Client: My target is the HRDC domain-containing protein from Kingella, possibly just one domain of it: MCAPFSGSLNDDLARKRLLLRELQSWCAATAQAEDVAEFRVLSKPTLRAIANKLPENMDALHHVHGLDNEKIGKYGEALIEICSRFQAE

My starting design is a nanobody, with both chains numbered sequentially: EVQLQASGGGLVQAGGSLRLSCAASGSGFKVIRMAWYRQSPGKERELVAKSIGDDIDYADSVKGRFTISNDAAKNTVDLQMNSLKPEDTAVYYCNAKVLVRDGGNYWIAHVWGQGTQVTVSS

The predicted pose of the binder on its target:
């Protein structure tokens, strides 16, 4: 039985689900702005890996599967900013 | 470097109000989240309120009595504290989560302000 979302960011599973939705929304907006398909920005498995890792800096991004130097250079700052909103206090 | 300055504490009778203010200054950063924490003697520091963009969250013990607000243009966050109780007595700290940019690198950092004492007498 799935528990309903409580609205608290302290629930780790709910927090990761919200972060993934935010990353997917960012990815869609970025793809539209760059006029490319979403997978050309980042793949869904990569977005899941980011949500699970919660990277806080460029070094941490290099340890995420699916992120190479080009992607980190283009998107790393935005990814770190988004993730920072979902880290536990 | 980023610095936070908190102000507005003091002594007030139960049922009274106080307004705390915190201002972030410096260069090379973007504020991601502003928060107020408090610490009573013998207890761990606890989150009171935080503001991330349009999302605001409060500790259950202060909901309906405290209101956080921020002014992104001034890099300030205020905490309006109404209907104060003796159990609200604590040192209040502001805290910012910031994105730091330096020399092509970027990282998340946490910055703490100096505490300001709030004392609520019965």

How does it sit?

Consultant: Every structure and binding outcome here is a prediction, with nothing measured. The binder covers an acidic helical face and its neighbouring loops. Its Lys30 forms a salt bridge with target Glu81, its Arg101 with Glu77, and its Arg33 and Lys50 with Glu89. In CDR3, Tyr106 lies against target Met58, Leu61, Gly76, Glu77 and Ile80, while Ile108 packs on Glu56, Ile80 and Ser84 and hydrogen-bonds to Glu56, backbone to backbone.

Client: Each round edits the best binder so far, the parent sequence. Consider I32V, K97R and L99F. Ile32 touches target Glu81 and Ser84, Lys97 bonds to Ser84's backbone, and Leu99 touches Glu77. Do they raise, lower or preserve binding?

Consultant: They lower predicted binding, leaving no reliable pose. Larger side chains may crowd the helix, but no edit can be singled out.

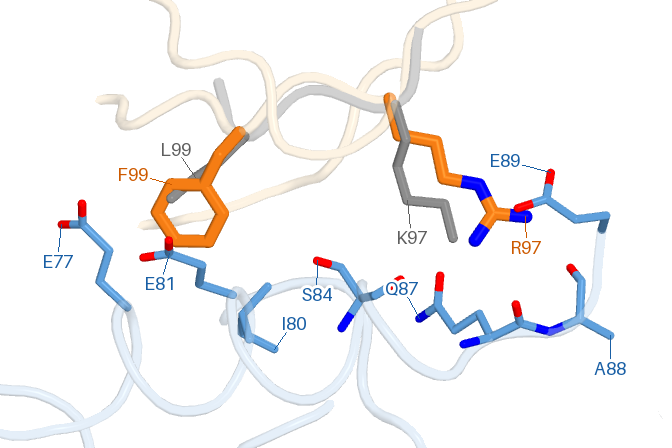
K97R and L99F overlaid on the parent's pose near target Glu77 and Ser84, with old side chains gray, new ones orange and target residues blue. In every panel, a dashed line is a polar contact in that particular model; the text counts only contacts that most of the models share.

Client: What's the likely effect of K97R, G104L and Y106R? Lys97 holds target Ser84, Gly104 grazes Met58, and Tyr106 covers the Met58 and Ile80 patch.

Consultant: Likely a large loss in binding. The placement becomes uncertain, perhaps because charged arginine suits that greasy patch poorly.

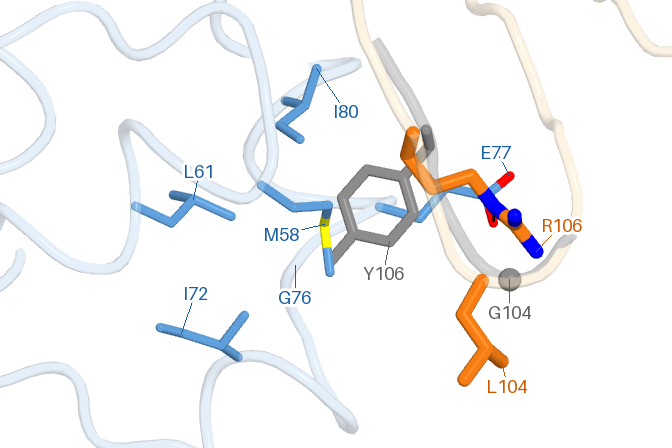
Y106R and G104L near target Met58, Leu61 and Ile80.

Client: Ile52 rests on target Arg85, Leu99 on Glu77, and Tyr106 on that same patch. Do I52D, L99Y and Y106P weaken the hold?

Consultant: Yes, the predicted hold is greatly reduced, with no settled pose. Proline restricts the backbone and lacks an amide hydrogen, so it may distort CDR3, though the other edits could contribute.

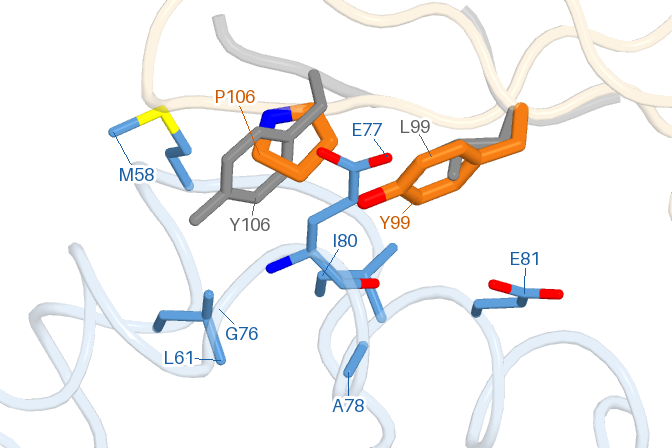
Y106P and L99Y overlaid on the parent's pose near target Met58, Glu77 and Ile80.

Client: Trp107 packs against target Asn57. Categorise W107R: affinity-enhancing, affinity-reducing or affinity-neutral.

Consultant: Strongly affinity-reducing, as modelled. No dependable pose emerges. The ring may help steady this version of the loop, but its modest contact hardly explains so large a drop.

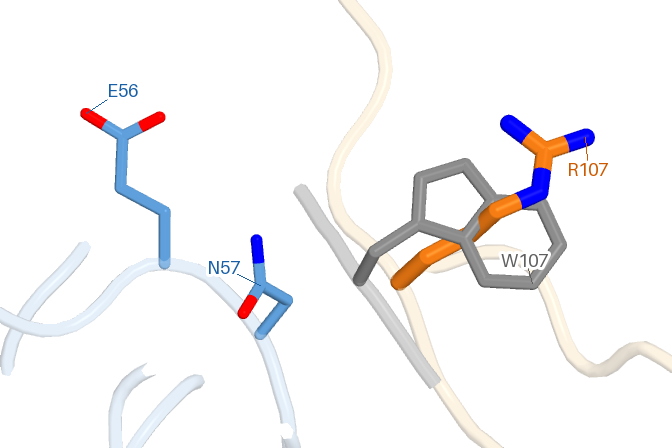
W107R overlaid on the parent's pose beside target Glu56 and Asn57.

Client: Would D57Y and Y106V hurt how it sticks? Binder Asp57 has no steady contact, while Tyr106 covers its patch and bonds to the backbone of target Ile72 and Glu77.

Consultant: No, likely no real effect, so the parent sequence stays. Val106 still touches target Met58, Glu77 and Ile80 and gains a backbone hydrogen bond with Met58. Tyr57 meets target Pro4 and Leu99 reaches Glu81, but Arg101 loses its packing on Glu77. Gains and losses may cancel.

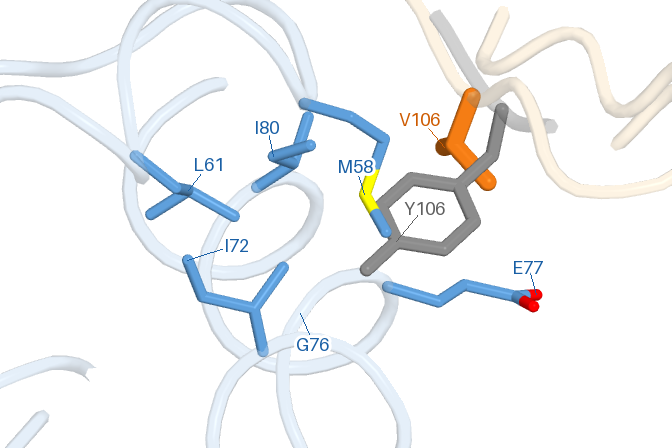
Y106V near target Met58, Glu77 and Ile80.

Client: Consider V31I and H110R, where neither old residue steadily touches the target. Does binding rise, fall or hold?

Consultant: It is predicted to rise, and both edits join the parent sequence. Arg110 forms a salt bridge with target Glu56 and bonds to the backbone of Ala88 and Glu89, while Lys97 gains Gln87's backbone. Ile31 makes no steady contact, so the long, positive arginine is the likelier contributor, though it isn't isolated.

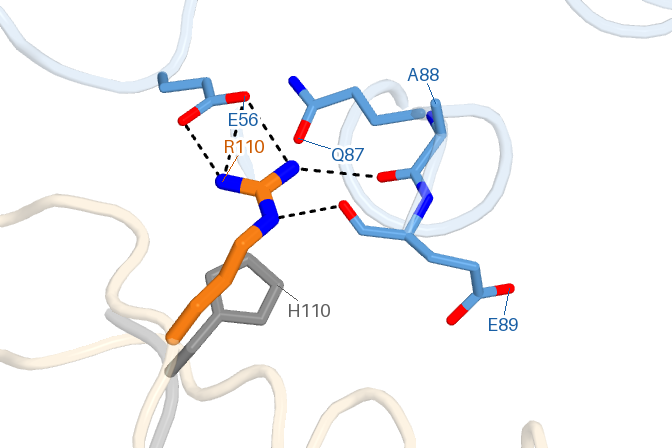
H110R near target Glu56, Ala88 and Glu89.

Client: What should I expect from L99F and Y106R? Leu99 now touches target Glu77 and Glu81, and Tyr106 still covers Met58 and Ile80.

Consultant: Likely a large loss in binding, without a trustworthy pose. Both edits appeared in earlier losing combinations, so ring bulk, misplaced charge or both could be responsible.

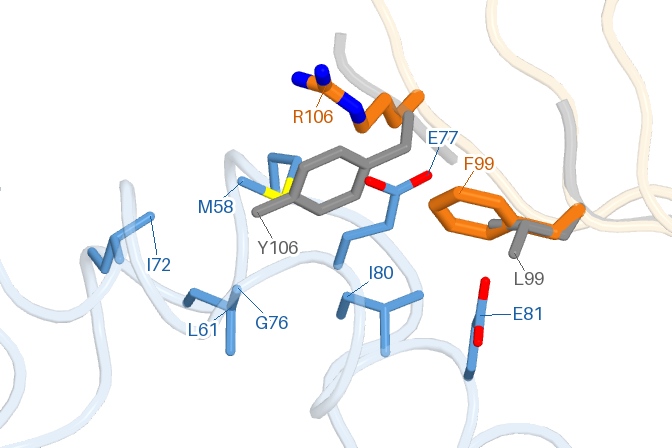
Y106R and L99F near target Met58, Ile80 and Glu81.

Client: Arg110 links target Glu56 to the tail of that chain. Does R110Y loosen the hold?

Consultant: Yes, the predicted hold is reduced. Tyr110 only brushes target Glu89. Lys97 shifts to Gln87's side chain and Glu89, while Lys50 loses Glu89 and Asn105 loses Met58. Neutral tyrosine cannot replace the salt bridge, which suggests the charge matters.

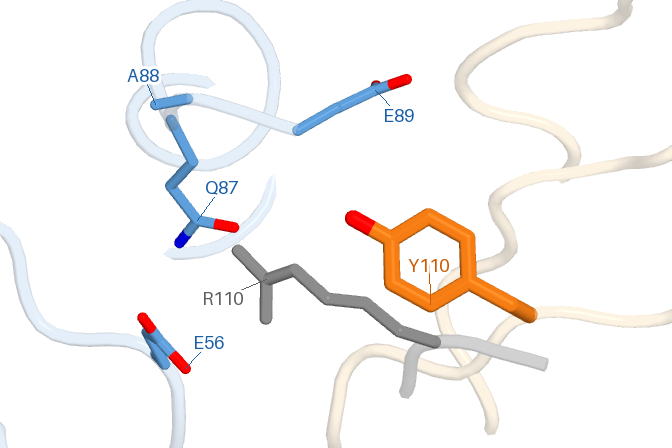
R110Y near target Glu56 and Glu89.

Client: Arg33 pairs with target Glu89, Lys97 bonds to the Ser84 and Gln87 backbone, and Leu99 touches Glu77 and Glu81. How would you categorise R33M, K97M and L99N?

Consultant: Strongly affinity-reducing in the prediction, with no clear pose. Methionine lacks the charge and hydrogen-bond donors of arginine and lysine, so the polar anchors probably go.

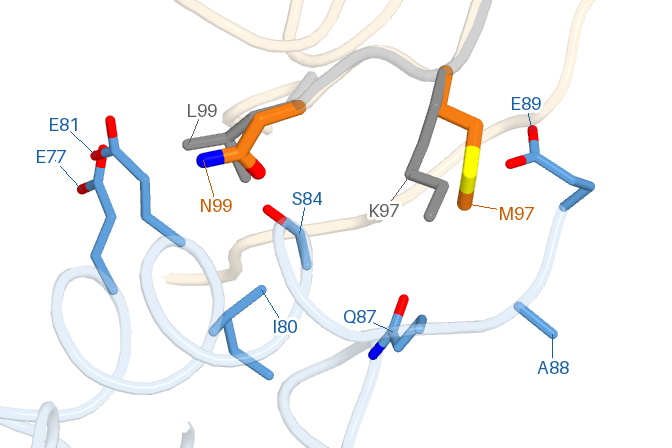
L99N and K97M overlaid on the parent's pose near target Glu77, Glu81 and Ser84.

Client: Would R33M alone hurt, given Arg33's contact with target Glu89?

Consultant: Yes, it's predicted to hurt badly. This edit by itself leaves the pose unresolved. Methionine keeps much of the length, so the salt bridge is probably what counts.

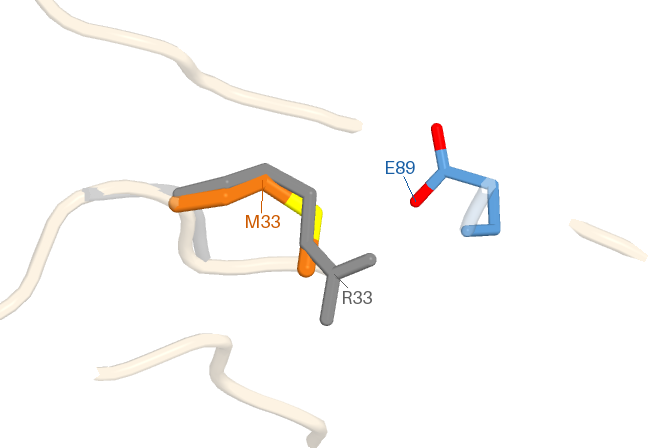
R33M overlaid on the parent's pose beside target Glu89.

Client: Consider R101M, Y106D and I108F. Arg101 pairs with target Glu77, Tyr106 covers Met58 and Ile80, and Ile108 sits against Glu56, Ile80 and Ser84. Which way does binding go?

Consultant: Sharply down, by prediction, and no convincing pose remains. The edits remove a positive charge, put an acid near target Glu77 and enlarge a central side chain. Any of those could be costly.

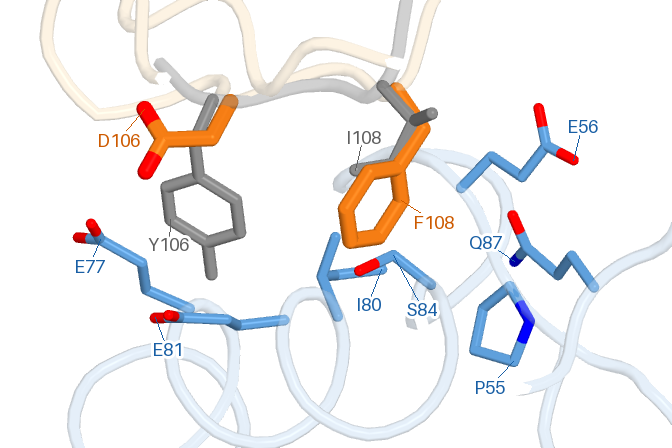
Y106D and I108F overlaid on the parent's pose near target Glu56, Glu77 and Ile80.

Client: What's the likely effect of Y106V alone? Tyr106 spans target Met58, Leu61, Gly76, Glu77 and Ile80.

Consultant: Likely a gain in binding, and Val106 enters the parent sequence. It keeps target Met58, Glu77 and Ile80 and adds the backbone bond with Met58, although Lys50's salt bridge and Asn105's contact lapse. A compact side chain may let the backbone approach more closely. The earlier tie involved D57Y and another parent, so the benefit may depend on context.

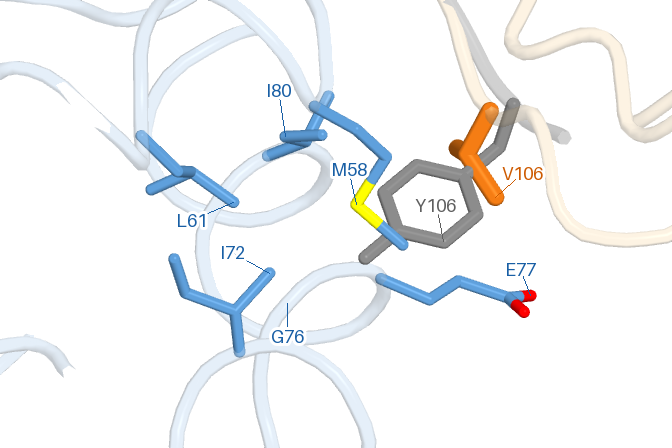
Y106V near target Met58, Leu61 and Ile80.

Client: Val106 sits on target Met58, Trp107 on Asn57, and Arg110 holds Glu56 and Ala88. Do V106H, W107Y and R110Y reduce the hold?

Consultant: Yes, the modelled hold is far weaker and the pose uncertain. R110Y was already unfavorable alone, and polar histidine may fit the greasy patch less well.

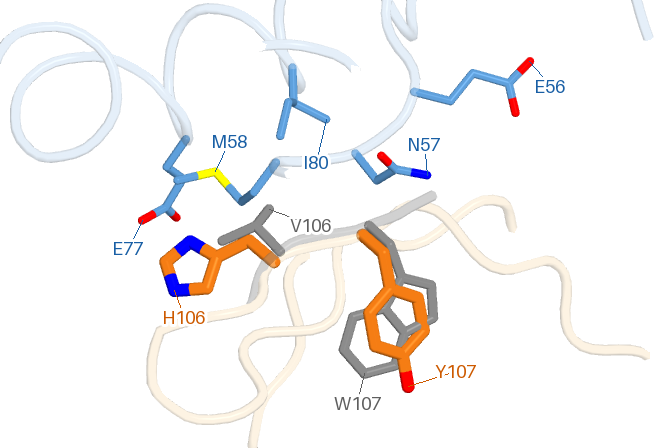
V106H and W107Y near target Asn57, Met58 and Ile80.

Client: Categorise I32D with G104W. Ile32 rests on target Ser84, and Gly104 skims Met58.

Consultant: Predicted to be strongly affinity-reducing, with no firm placement. Aspartate may be repelled by target Glu81, or tryptophan may strain a loop that relies on glycine's flexibility.

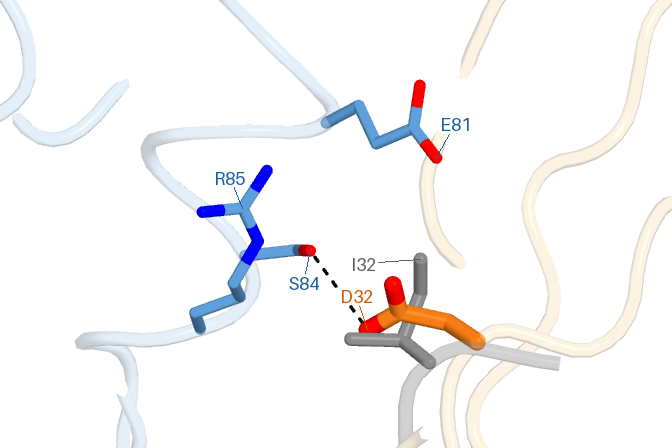
I32D near target Glu81, Ser84 and Arg85.

Client: Would D55T, D57Y and K97R hurt? Neither binder aspartate has a steady contact, while Lys97 bonds to the backbone of target Ser84 and Gln87.

Consultant: Yes, they're predicted to hurt a great deal. Yet Arg97 keeps those bonds and adds a salt bridge with target Glu89. Tyr57 touches Cys2, while Thr55 stays free. Leu99 slips from Glu77 to Ile80 and Ile108 reaches Gln87, hinting that the bulkier arginine displaces CDR3.

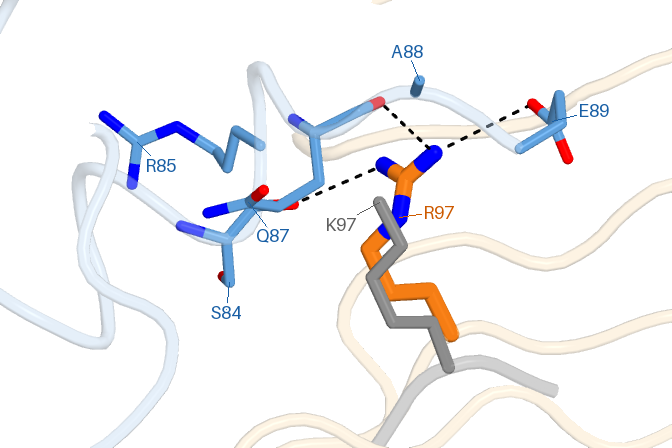
K97R near target Ser84, Gln87 and Glu89.

Client: Consider D55T, Y58L and K97R. Binder Asp55 and Tyr58 lack steady contacts, and Lys97 holds target Ser84 and Gln87. Is binding raised, lowered or preserved?

Consultant: Greatly lowered, in the prediction. Thr55 and Leu58 stay free, and Arg97 holds only target Gln87. Leu99 again leaves Glu77, Lys30 loses its packing on Glu81, and Val106 loses its backbone bond with Met58. The recurring shift points toward K97R, without isolating it.

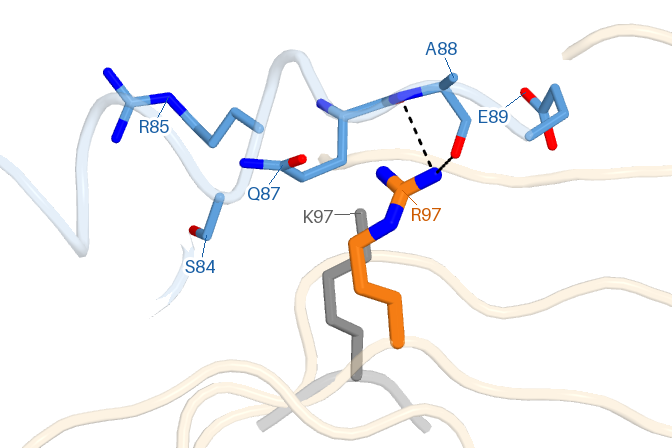
K97R near target Ser84 and Gln87.

Client: What's the likely effect of D55T, D57Y and W107R? The aspartates have no steady partners, and Trp107 lies against target Asn57.

Consultant: Likely a gain in binding, and all of them join the parent sequence. Arg107 still packs on target Asn57, while Thr55 and Tyr57 touch nothing steadily, so contacts don't explain it. A more positive binder may suit this acidic face. But W107R alone was far worse in the starting design, so its effect apparently depends on the surrounding sequence.

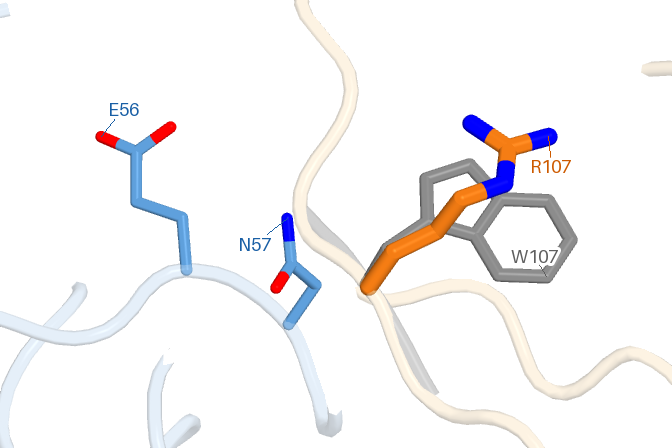
W107R beside target Glu56 and Asn57.

Client: Ile32 touches target Ser84, Arg107 touches Asn57, and Arg110 holds Glu56 and Gln87. Do I32L, R107D and R110Y weaken the hold?

Consultant: Yes, the predicted hold drops steeply, leaving no credible pose. Removing both arginines and adding an acid near target Glu56 probably turns attraction into repulsion.

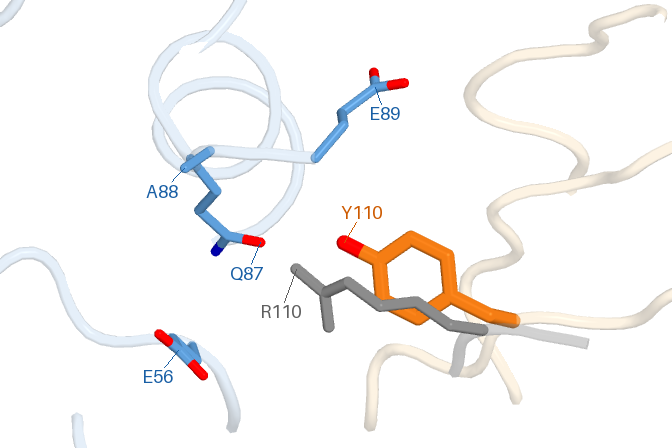
R110Y near target Glu56 and Gln87.

Client: Categorise K97E, R101Q and V106I. Lys97 now bonds to the backbone of target Ser84 and Glu89, Arg101 pairs with Glu77, and Val106 touches Met58, Glu77 and Ile80.

Consultant: Strongly affinity-reducing, as computed, with the pose undetermined. Glutamate cannot donate lysine's hydrogen bonds, and glutamine cannot form a salt bridge. Those changes could mask any effect of isoleucine.

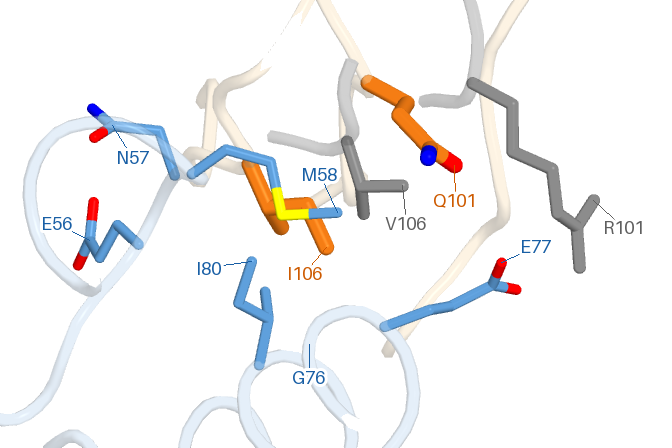
V106I and R101Q overlaid on the parent's pose near target Met58, Glu77 and Ile80.

Client: Which design comes out best?

Consultant: The one carrying V31I, D55T, D57Y, Y106V, W107R and H110R. It has a confident modelled interface and is predicted to bind far better than the start: EVQLQASGGGLVQAGGSLRLSCAASGSGFKIIRMAWYRQSPGKERELVAKSIGDTIYYADSVKGRFTISNDAAKNTVDLQMNSLKPEDTAVYYCNAKVLVRDGGNVRIARVWGQGTQVTVSS

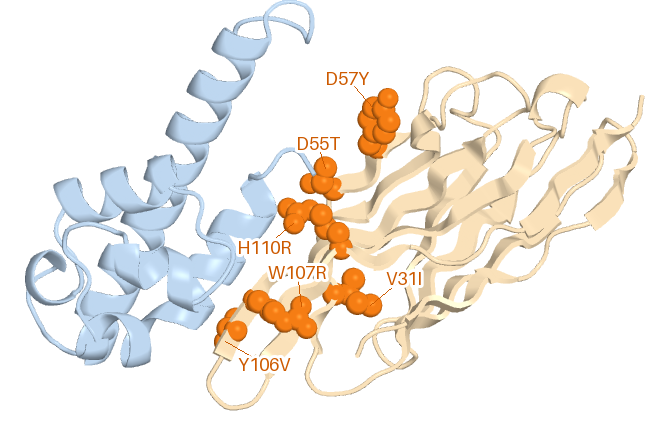
The whole final complex, with the target pale blue, the binder pale orange and side chains that differ from the start as orange spheres.

Client: So what does this target want?

Consultant: The predictions favor positive side chains facing its glutamates: binder Lys30 at Glu81, Arg33 at Glu89, Arg101 at Glu77 and Arg110 at Glu56. Single edits support Arg33 and Arg110 most directly. Position 97 seems to prefer lysine for bonding to the target's backbone, since every combination containing arginine there fares worse.

Between those charges, they favor aliphatic packing: binder Ile32 on Ser84, Leu99 on Glu77 and Glu81, and Val106 and Ile108 around Ile80, with backbone bonds to target Met58 and Glu56. Arginine at binder position 107 is favored only in the later sequence context.

They argue against removing the salt bridges and, on the weaker evidence of combined edits, against acids facing the target, charge or proline at binder position 106, and extra bulk at 99, 104 or 108.